Mutating a nanobody against SH3 domain-binding glutamic acid-rich-like protein

The target was SH3 domain-binding glutamic acid-rich-like protein from Percomorphaceae: MSVVVFYSSVSGSLEVKKRQERIMSVLSSKKIKYRAVDITQNPEDKDLMRKIANNPKALPPQIANESTYCGDYEAFENAIEVEQLEEFLKL

The starting binder was a nanobody of 117 residues: QLQLVESGGGLVQAGGSLRLSCTASGSSDLMGWFRQGPGKEREFVAVIFTGDGNTYYVDSVKGRFTISRDNAKNTLYLQMNSLKSEDTAVYYCAAMNWVEGGIEYYWGKGTRVTVSS

The two are predicted to dock like this:
Amino acid sequence: MSVVVFYSSVSGSLEVKKRQERIMSVLSSKKIKYRAVDITQNPEDKDLMRKIANNPKALPPQIANESTYCGDYEAFENAIEVEQLEEFLKL
Amino acid sequence: QLQLVESGGGLVQAGGSLRLSCTASGSSDLMGWFRQGPGKEREFVAVIFTGDGNTYYVDSVKGRFTISRDNAKNTLYLQMNSLKSEDTAVYYCAAMNWVEGGIEYYWGKGTRVTVSS
């Protein structure tokens, strides 16, 4: 099982871009394996992200462990703050 | 190249049932069914994760459709019950793999389902 980060390579928001980069940077620095899915490639990828997040308006970034939703950026940062990142990622 | 062969489509009366099958030439990380109705965009119907067996459905089919997979045969099924005219569409089997940068999709040619009222 592996961590999946849904992101948008063509985000118009600097804030979204920074959040996406932060998530990937932290995962890489902690040597946590993950796959990045760019939801701009296929409309089906955005639909999958929203179904996993159980939120038809969900926006990237979103984090899952394969089929199991982990959370959004705010949940990710909170998990780091409380030192529960691996539990948050369902590792 | 992963190949997918669908079967089981046809003409059925409203309230009836059909079972779609899709045999894949190999395994994938996810498999699913998508459909495209007349004058509509292709829409997600159901997906199953091959690792843990978790499933997701579009709301309009919950409780009526069941996606399942036979690992030994690499065969995906969609049991469609209580069919409605709105379910009329070409149904596509898809296999999906996580790859660097996204999801790689492999598509079947589709099987037509027509629900008469």

The site combined a helical stretch of the target (Glu44, Asp45, Leu48, Lys51, Ile52), strand residues (Val4 and Arg35 to Val37) and loop residues (Asn42, Glu66, Ser67). Numbering runs sequentially along each chain and follows no antibody scheme. All structures and binding effects described here were computed, and none was measured at the bench. Each variant was made from, and compared with, the best design so far, called the parent.

1. T50F, M96L, G101N and E104P together gave a large predicted loss. In the parent, binder Gly101 only grazed the target around Ala36, and the other three positions made no consistent contact. The variant could not be placed reliably, and the old contacts did not explain why.

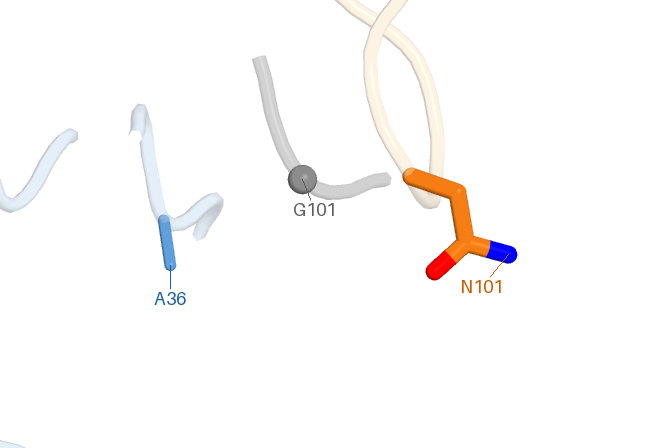
G101N near target Ala36, overlaid on the parent's pose, with the old side chain gray, the new one orange and the target blue. Only one of the repeated predictions is pictured each time, with dashes for its possible hydrogen bonds; the discussion ignores those that don't recur across predictions.

2. V47W, D52N, G102D and I103R made a poorer predicted binder, with no dependable binding mode. Binder Asp52 had hydrogen-bonded to target Ser67, Gly102 had paired with the backbone of target Ala36, and Ile103 had rested on target Val37. New charges may have suited that strand badly, though the other mutations could also have contributed.

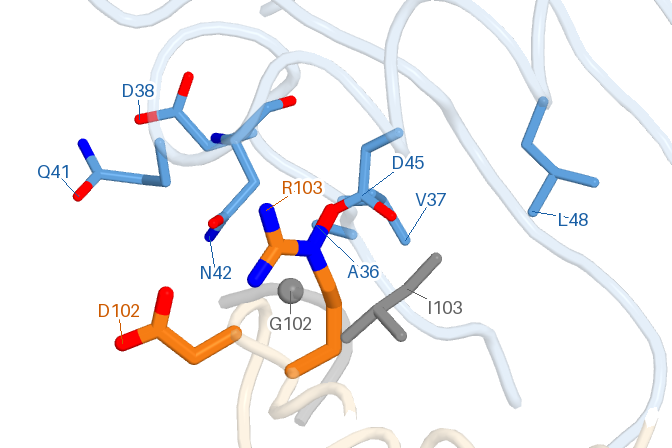
I103R and G102D among target residues including Ala36, Val37 and Asp45.

3. Y105F alone was computed to be strongly unfavorable. Binder Tyr105 had lain against target Asn42 and Glu44 and hydrogen-bonded to Asp45. Phenylalanine kept the ring without the hydroxyl, and no convincing complex emerged, suggesting that this acidic patch needed a hydrogen-bond donor.

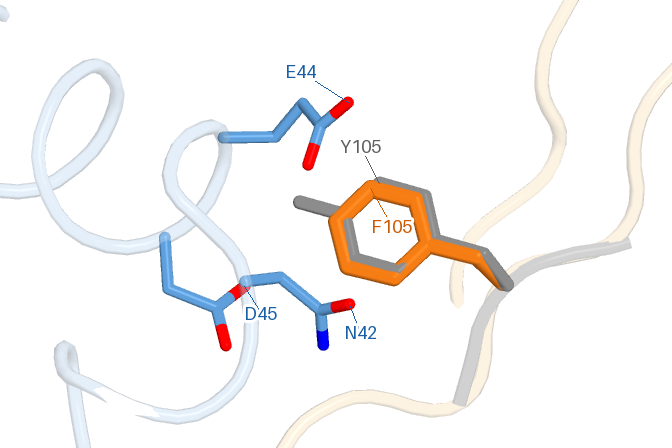
Y105F beside target Asn42, Glu44 and Asp45.

4. F49S was far inferior by the score. The ring of binder Phe49 had covered target Ile52, Glu66 and Ser67. A small polar serine probably could not fill that space between helix and loop, and the nanobody's placement became uncertain.

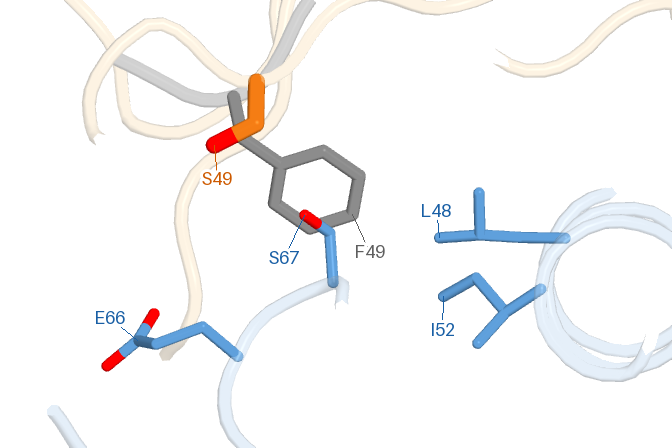
F49S with target Leu48, Ile52, Glu66 and Ser67.

5. N54Q brought a predicted gain and became the parent. Binder Asn54 had both touched and hydrogen-bonded to target Ser67, whereas the longer glutamine kept only the packing. Binder Phe49 also lost contact with target Ile52, so the contacts offered no reason for the improvement.

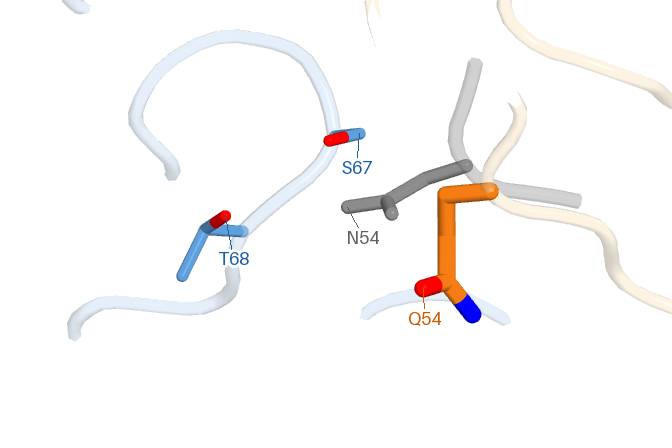
N54Q next to target Ser67 and Thr68.

6. Q54T with E104K made a better predicted binder, and both mutations were carried forward. Binder Thr54 restored the hydrogen bond to target Ser67 while still packing there, a role suited to a short hydroxyl-bearing side chain. Binder position 104 had no lasting target contact before or after, although a positive charge may have complemented the acidic site from a distance. Neither mutation was tested alone.

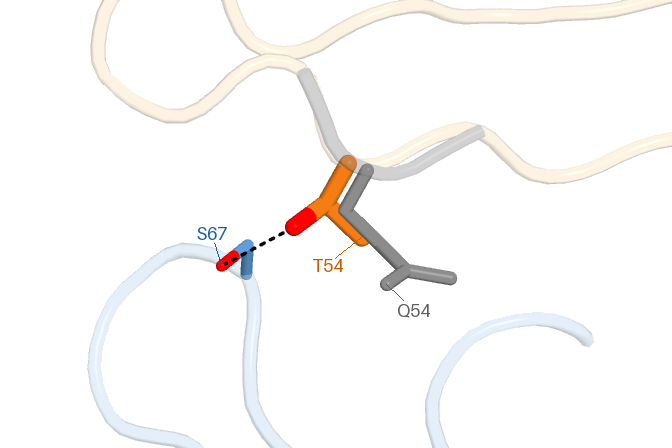
Q54T beside target Ser67.

7. F49Y, D52L, Y56Q and I103R produced a large predicted loss. Binder Phe49, Asp52 and Tyr56 had all engaged the target loop at Ser67, with Tyr56 also lying on target Lys51 and Ile52, while binder Ile103 had touched target Val37 and Asp45. With so much packing and hydrogen bonding disturbed, and no trustworthy structure to inspect, no single mutation could be blamed.

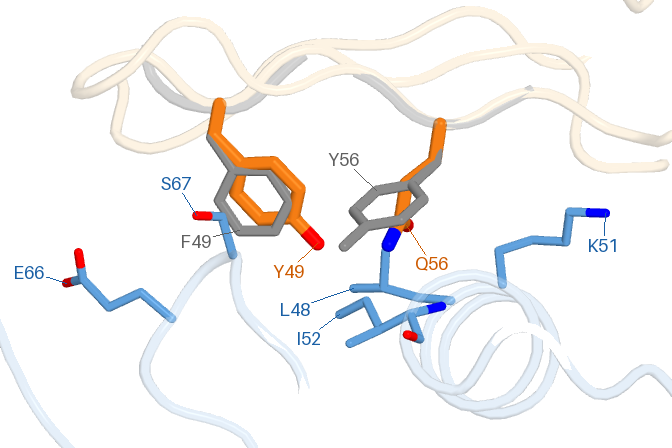
F49Y and Y56Q overlaid on the parent's pose, near target Lys51, Ile52, Glu66 and Ser67.

8. I103V made a much poorer predicted binder. Binder Ile103 had fitted against target Val37 and Asp45, and trimming a single carbon left the complex poorly defined. Since valine is also hydrophobic and branched, the position appeared to depend on reach and shape.

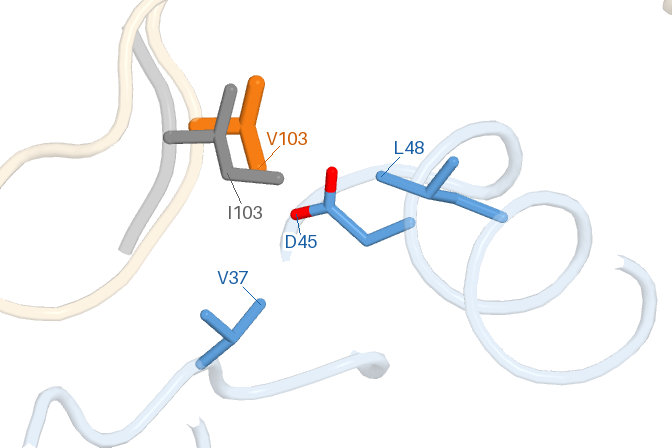
I103V with target Val37, Asp45 and Leu48.

9. V47M, F49Y, W98K and G102F were computed to be highly unfavorable, and gave no reliable arrangement. Binder Trp98 had spread across target Val4, Arg35 and Val37, a surface that a slender lysine would cover poorly while bringing like charges together. Phenylalanine in place of binder Gly102 may also have crowded the backbone bond to target Ala36, but these effects were not separated.

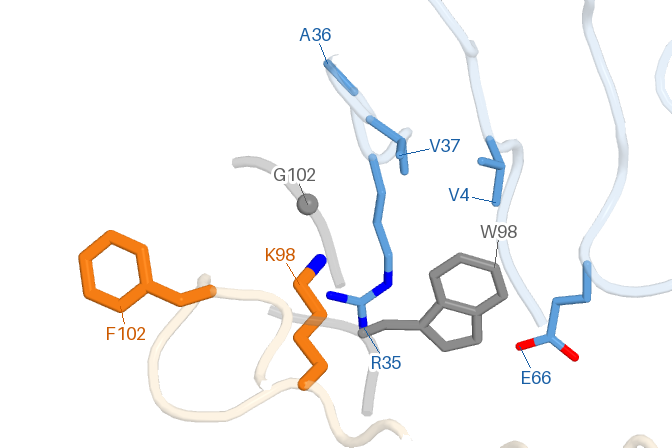
W98K and G102F superimposed on the parent's pose, with target Val4, Arg35, Ala36, Val37 and Glu66.

10. D52N, T54N, G101N and K104R were together far inferior by the score. Binder Asp52 and Thr54 had each hydrogen-bonded to target Ser67. Asparagine had already made that bond from position 54 in the starting design, while D52N and G101N had each appeared in an earlier losing combination. The new complex was too uncertain to reveal a cause.

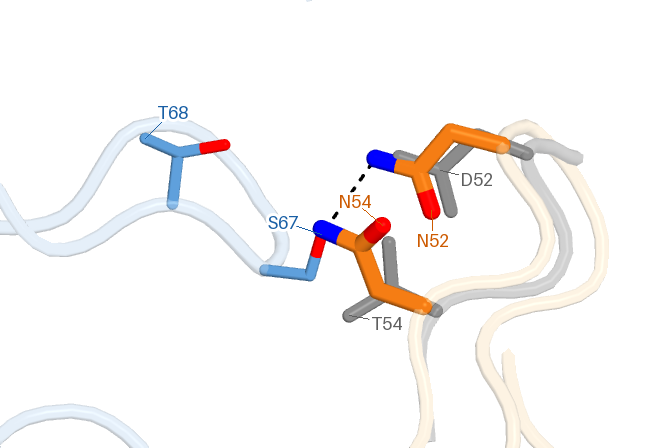
T54N and D52N near target Ser67 and Thr68.

11. L30F, T54N, G101R and K104E gave a predicted loss. Binder Phe30 took over leucine's contact with target Leu48, Asn54 kept the bond to target Ser67, and Arg101 merely brushed target Ala36. Target Glu66 traded binder Phe49 for Trp98, and binder Tyr105 came away from target Asn42. Returning positions 54 and 104 to their starting residues may have undone the earlier gains.

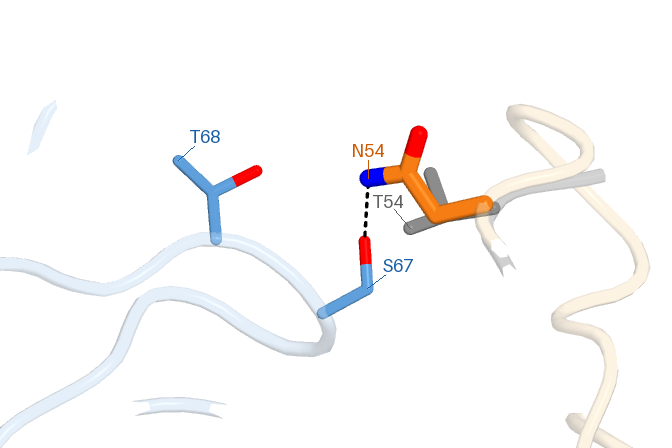
T54N with target Ser67 and Thr68.

12. V99Q with Y105K made a far poorer predicted binder. Binder Val99 had only skimmed target Arg35, whereas Tyr105 had engaged target Asn42, Glu44 and Asp45. Lysine would seem a natural partner for those acids, yet in this background no credible complex formed, and the contacts did not settle which mutation was responsible.

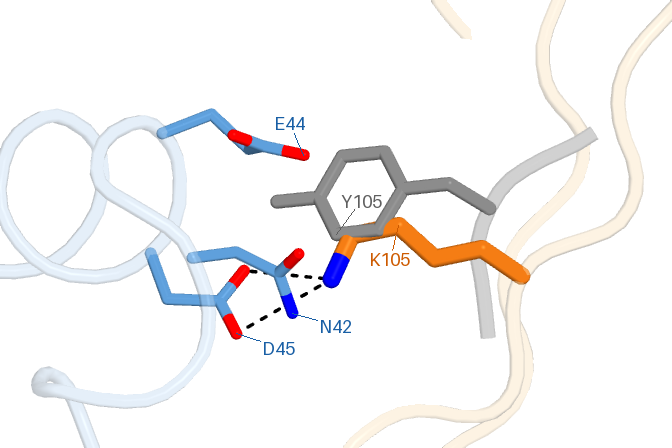
Y105K near target Asn42, Glu44 and Asp45.

13. F49R and Y105N led to a large predicted loss, leaving the binding mode unresolved. The binder gave up one ring against target Glu66 and Ser67 and another against target Asn42 and Glu44. Asparagine may have been too short to reach target Asp45, and any attraction between arginine and target Glu66 evidently did not compensate.

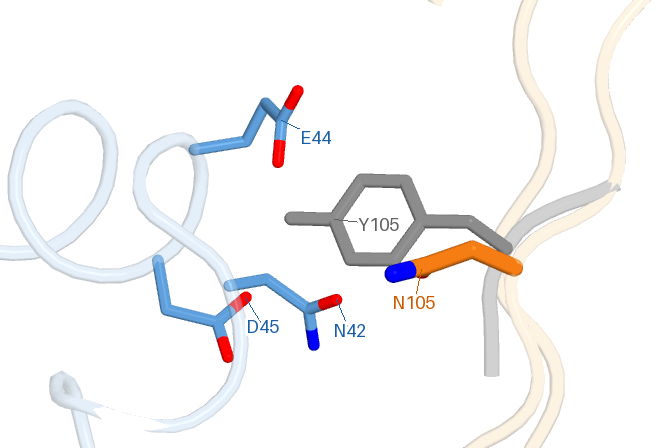
Y105N overlaid on the parent's pose, beside target Asn42, Glu44 and Asp45.

14. G101W on its own was computed to be unfavorable. Binder Gly101 had lightly touched target Ala36, Val37 and Asp38, and the much larger tryptophan managed only a glancing contact with Ala36. Binder Tyr105 also lost its packing against target Asn42, so the added bulk seemed to find no useful seat in this parent.

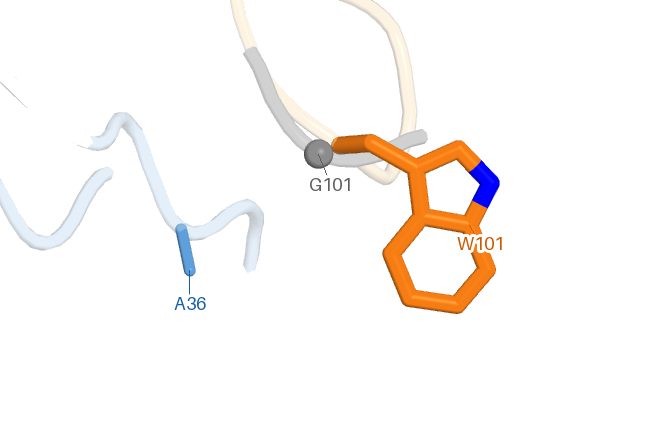
G101W next to target Ala36.

15. L30F, T50L, G101W and Y105K together were superior by the score, and all four passed into the new parent. Binder Lys105 formed salt bridges with target Glu44 and Asp45, replacing tyrosine's hydrogen bond, and Trp101 now settled against target Tyr7 and Ala36. Binder Phe30 stayed on target Leu48, while Leu50 had no persistent contact. Elsewhere, binder Trp98 gained target Phe6 and Glu66. There were apparent costs too: binder Phe49 left target Glu66, binder Asp29 came near that like charge, and binder Thr54 lost its hydrogen bond to target Ser67. G101W had lost alone and Y105K had lost alongside V99Q, so the mutations probably depended on one another.

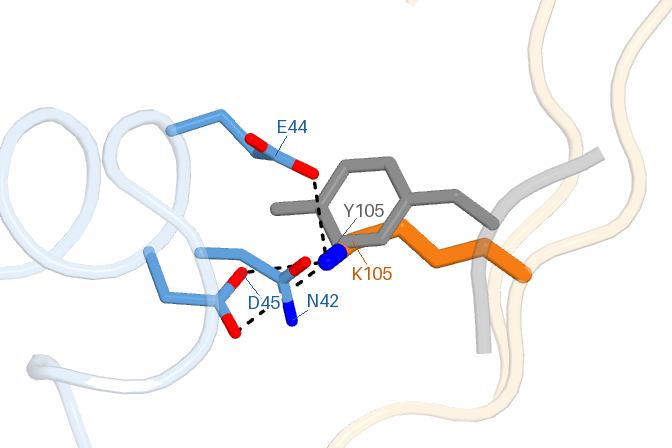
Y105K with target Asn42, Glu44 and Asp45.

16. W98R and G102I made a much poorer predicted binder that could not be positioned with confidence. Binder Trp98 had by now spanned target Val4, Phe6, Arg35, Val37 and Glu66, and Gly102 still bonded to the backbone of target Ala36. As in variant 9, a positive charge replaced the broad ring and bulk replaced glycine, and either could have disrupted the fit along the strands.

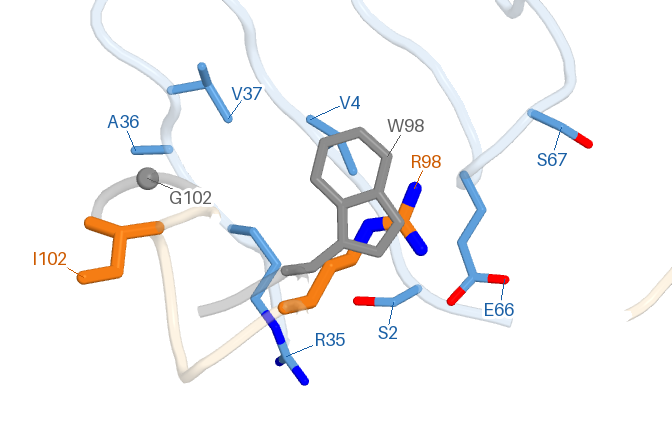
W98R and G102I laid over the parent's pose, with target residues including Val4, Arg35, Ala36 and Val37.

17. F30D caused a large predicted loss. Both leucine and phenylalanine at binder position 30 had nestled against target Leu48. Aspartate gave no well-defined complex, probably because a carboxylate pays heavily for shedding water beside a hydrophobic side chain.

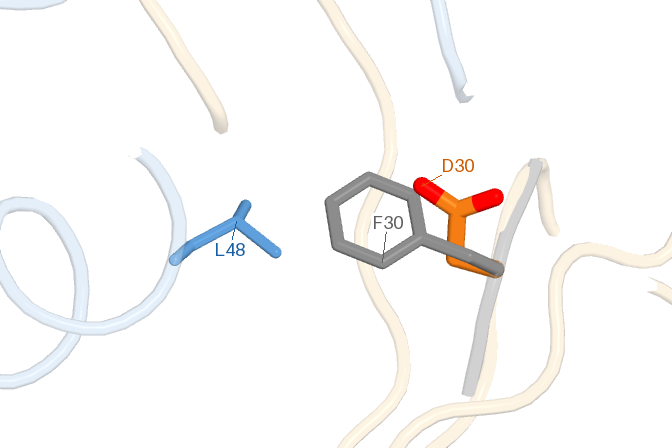
F30D superimposed on the parent's pose, beside target Leu48.

18. F49M, E100Y, G102E and I103N were computed to be strongly unfavorable. In the parent, the backbones of binder Glu100 and Gly102 both bonded to that of target Ala36, Ile103 met target Val37, and Phe49 met target Ser67. Polar replacements at 102 and 103 plausibly upset the strand contact, though the variant's geometry was too doubtful to confirm it.

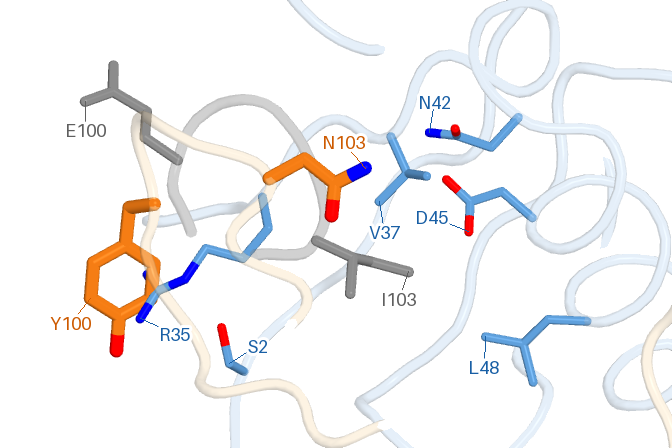
E100Y and I103N overlaid on the parent's pose, near target residues including Arg35, Val37 and Asp45.

19. W101G with K105R was inferior by the score. Binder Gly101 gave up the packing on target Tyr7 and only grazed Ala36, while Arg105 kept the salt bridge to target Asp45 but not Glu44. Binder Trp98 lost target Phe6, and binder Glu100 lost its backbone bond to target Ala36. These losses seemingly outweighed any relief from binder Asp29 no longer sitting close to target Glu66.

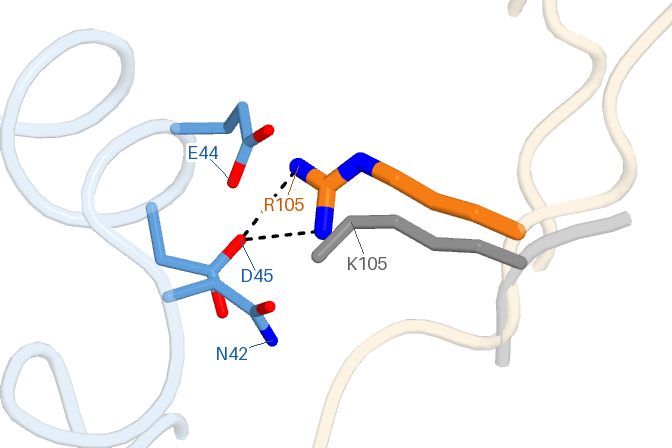
K105R beside target Asn42, Glu44 and Asp45.

The best design overall was variant 15, which differed from the start by L30F, T50L, N54T, G101W, E104K and Y105K. It was a far better predicted binder than the starting nanobody, although confidence in its modelled interface was only moderate.

Its sequence was: QLQLVESGGGLVQAGGSLRLSCTASGSSDFMGWFRQGPGKEREFVAVIFLGDGTTYYVDSVKGRFTISRDNAKNTLYLQMNSLKSEDTAVYYCAAMNWVEWGIKKYWGKGTRVTVSS

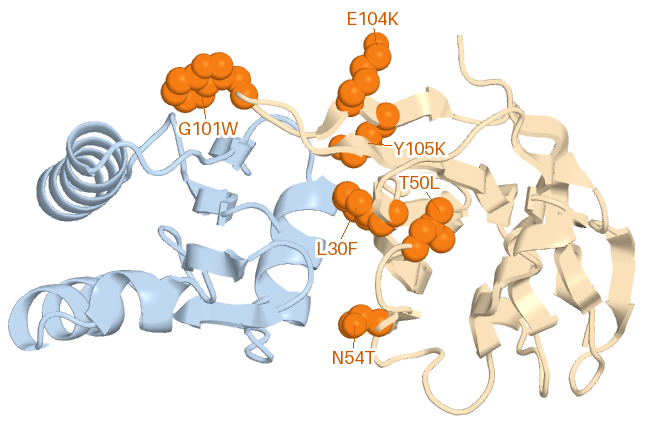
The final complex, with the target pale blue, the binder pale orange and the side chains that differ from the start shown as orange spheres.

Along the target's strands, the predictions favored close hydrophobic packing around a backbone pairing. That meant binder Trp98 across target Val4, Phe6, Arg35 and Val37, a full-length Ile103 on target Val37, and glycine at 102 bonded to target Ala36. Tryptophan at binder position 101 reached target Tyr7, but was favored only in combination.

On the helix, they favored a hydrophobic residue at binder position 30 for target Leu48, and a hydrogen-bond donor with enough reach at 105 for the Glu44 and Asp45 patch: tyrosine originally, or lysine in the final combination. At target Ser67, the preferred design kept binder Phe49 and Tyr56, with polar Asp52 and Thr54. Salt bridges from binder Arg42 to target Glu44 and from binder Asp59 to target Lys51, along with packing by binder Phe34 and Phe44, were also modelled but never probed.

The clearest things to avoid in the binder, by these predictions, were aspartate at 30, serine at 49, valine at 103 and phenylalanine at 105, each costly on its own. Positive charge at 98 and larger residues at 102 also appeared only in losing variants, though always alongside other mutations.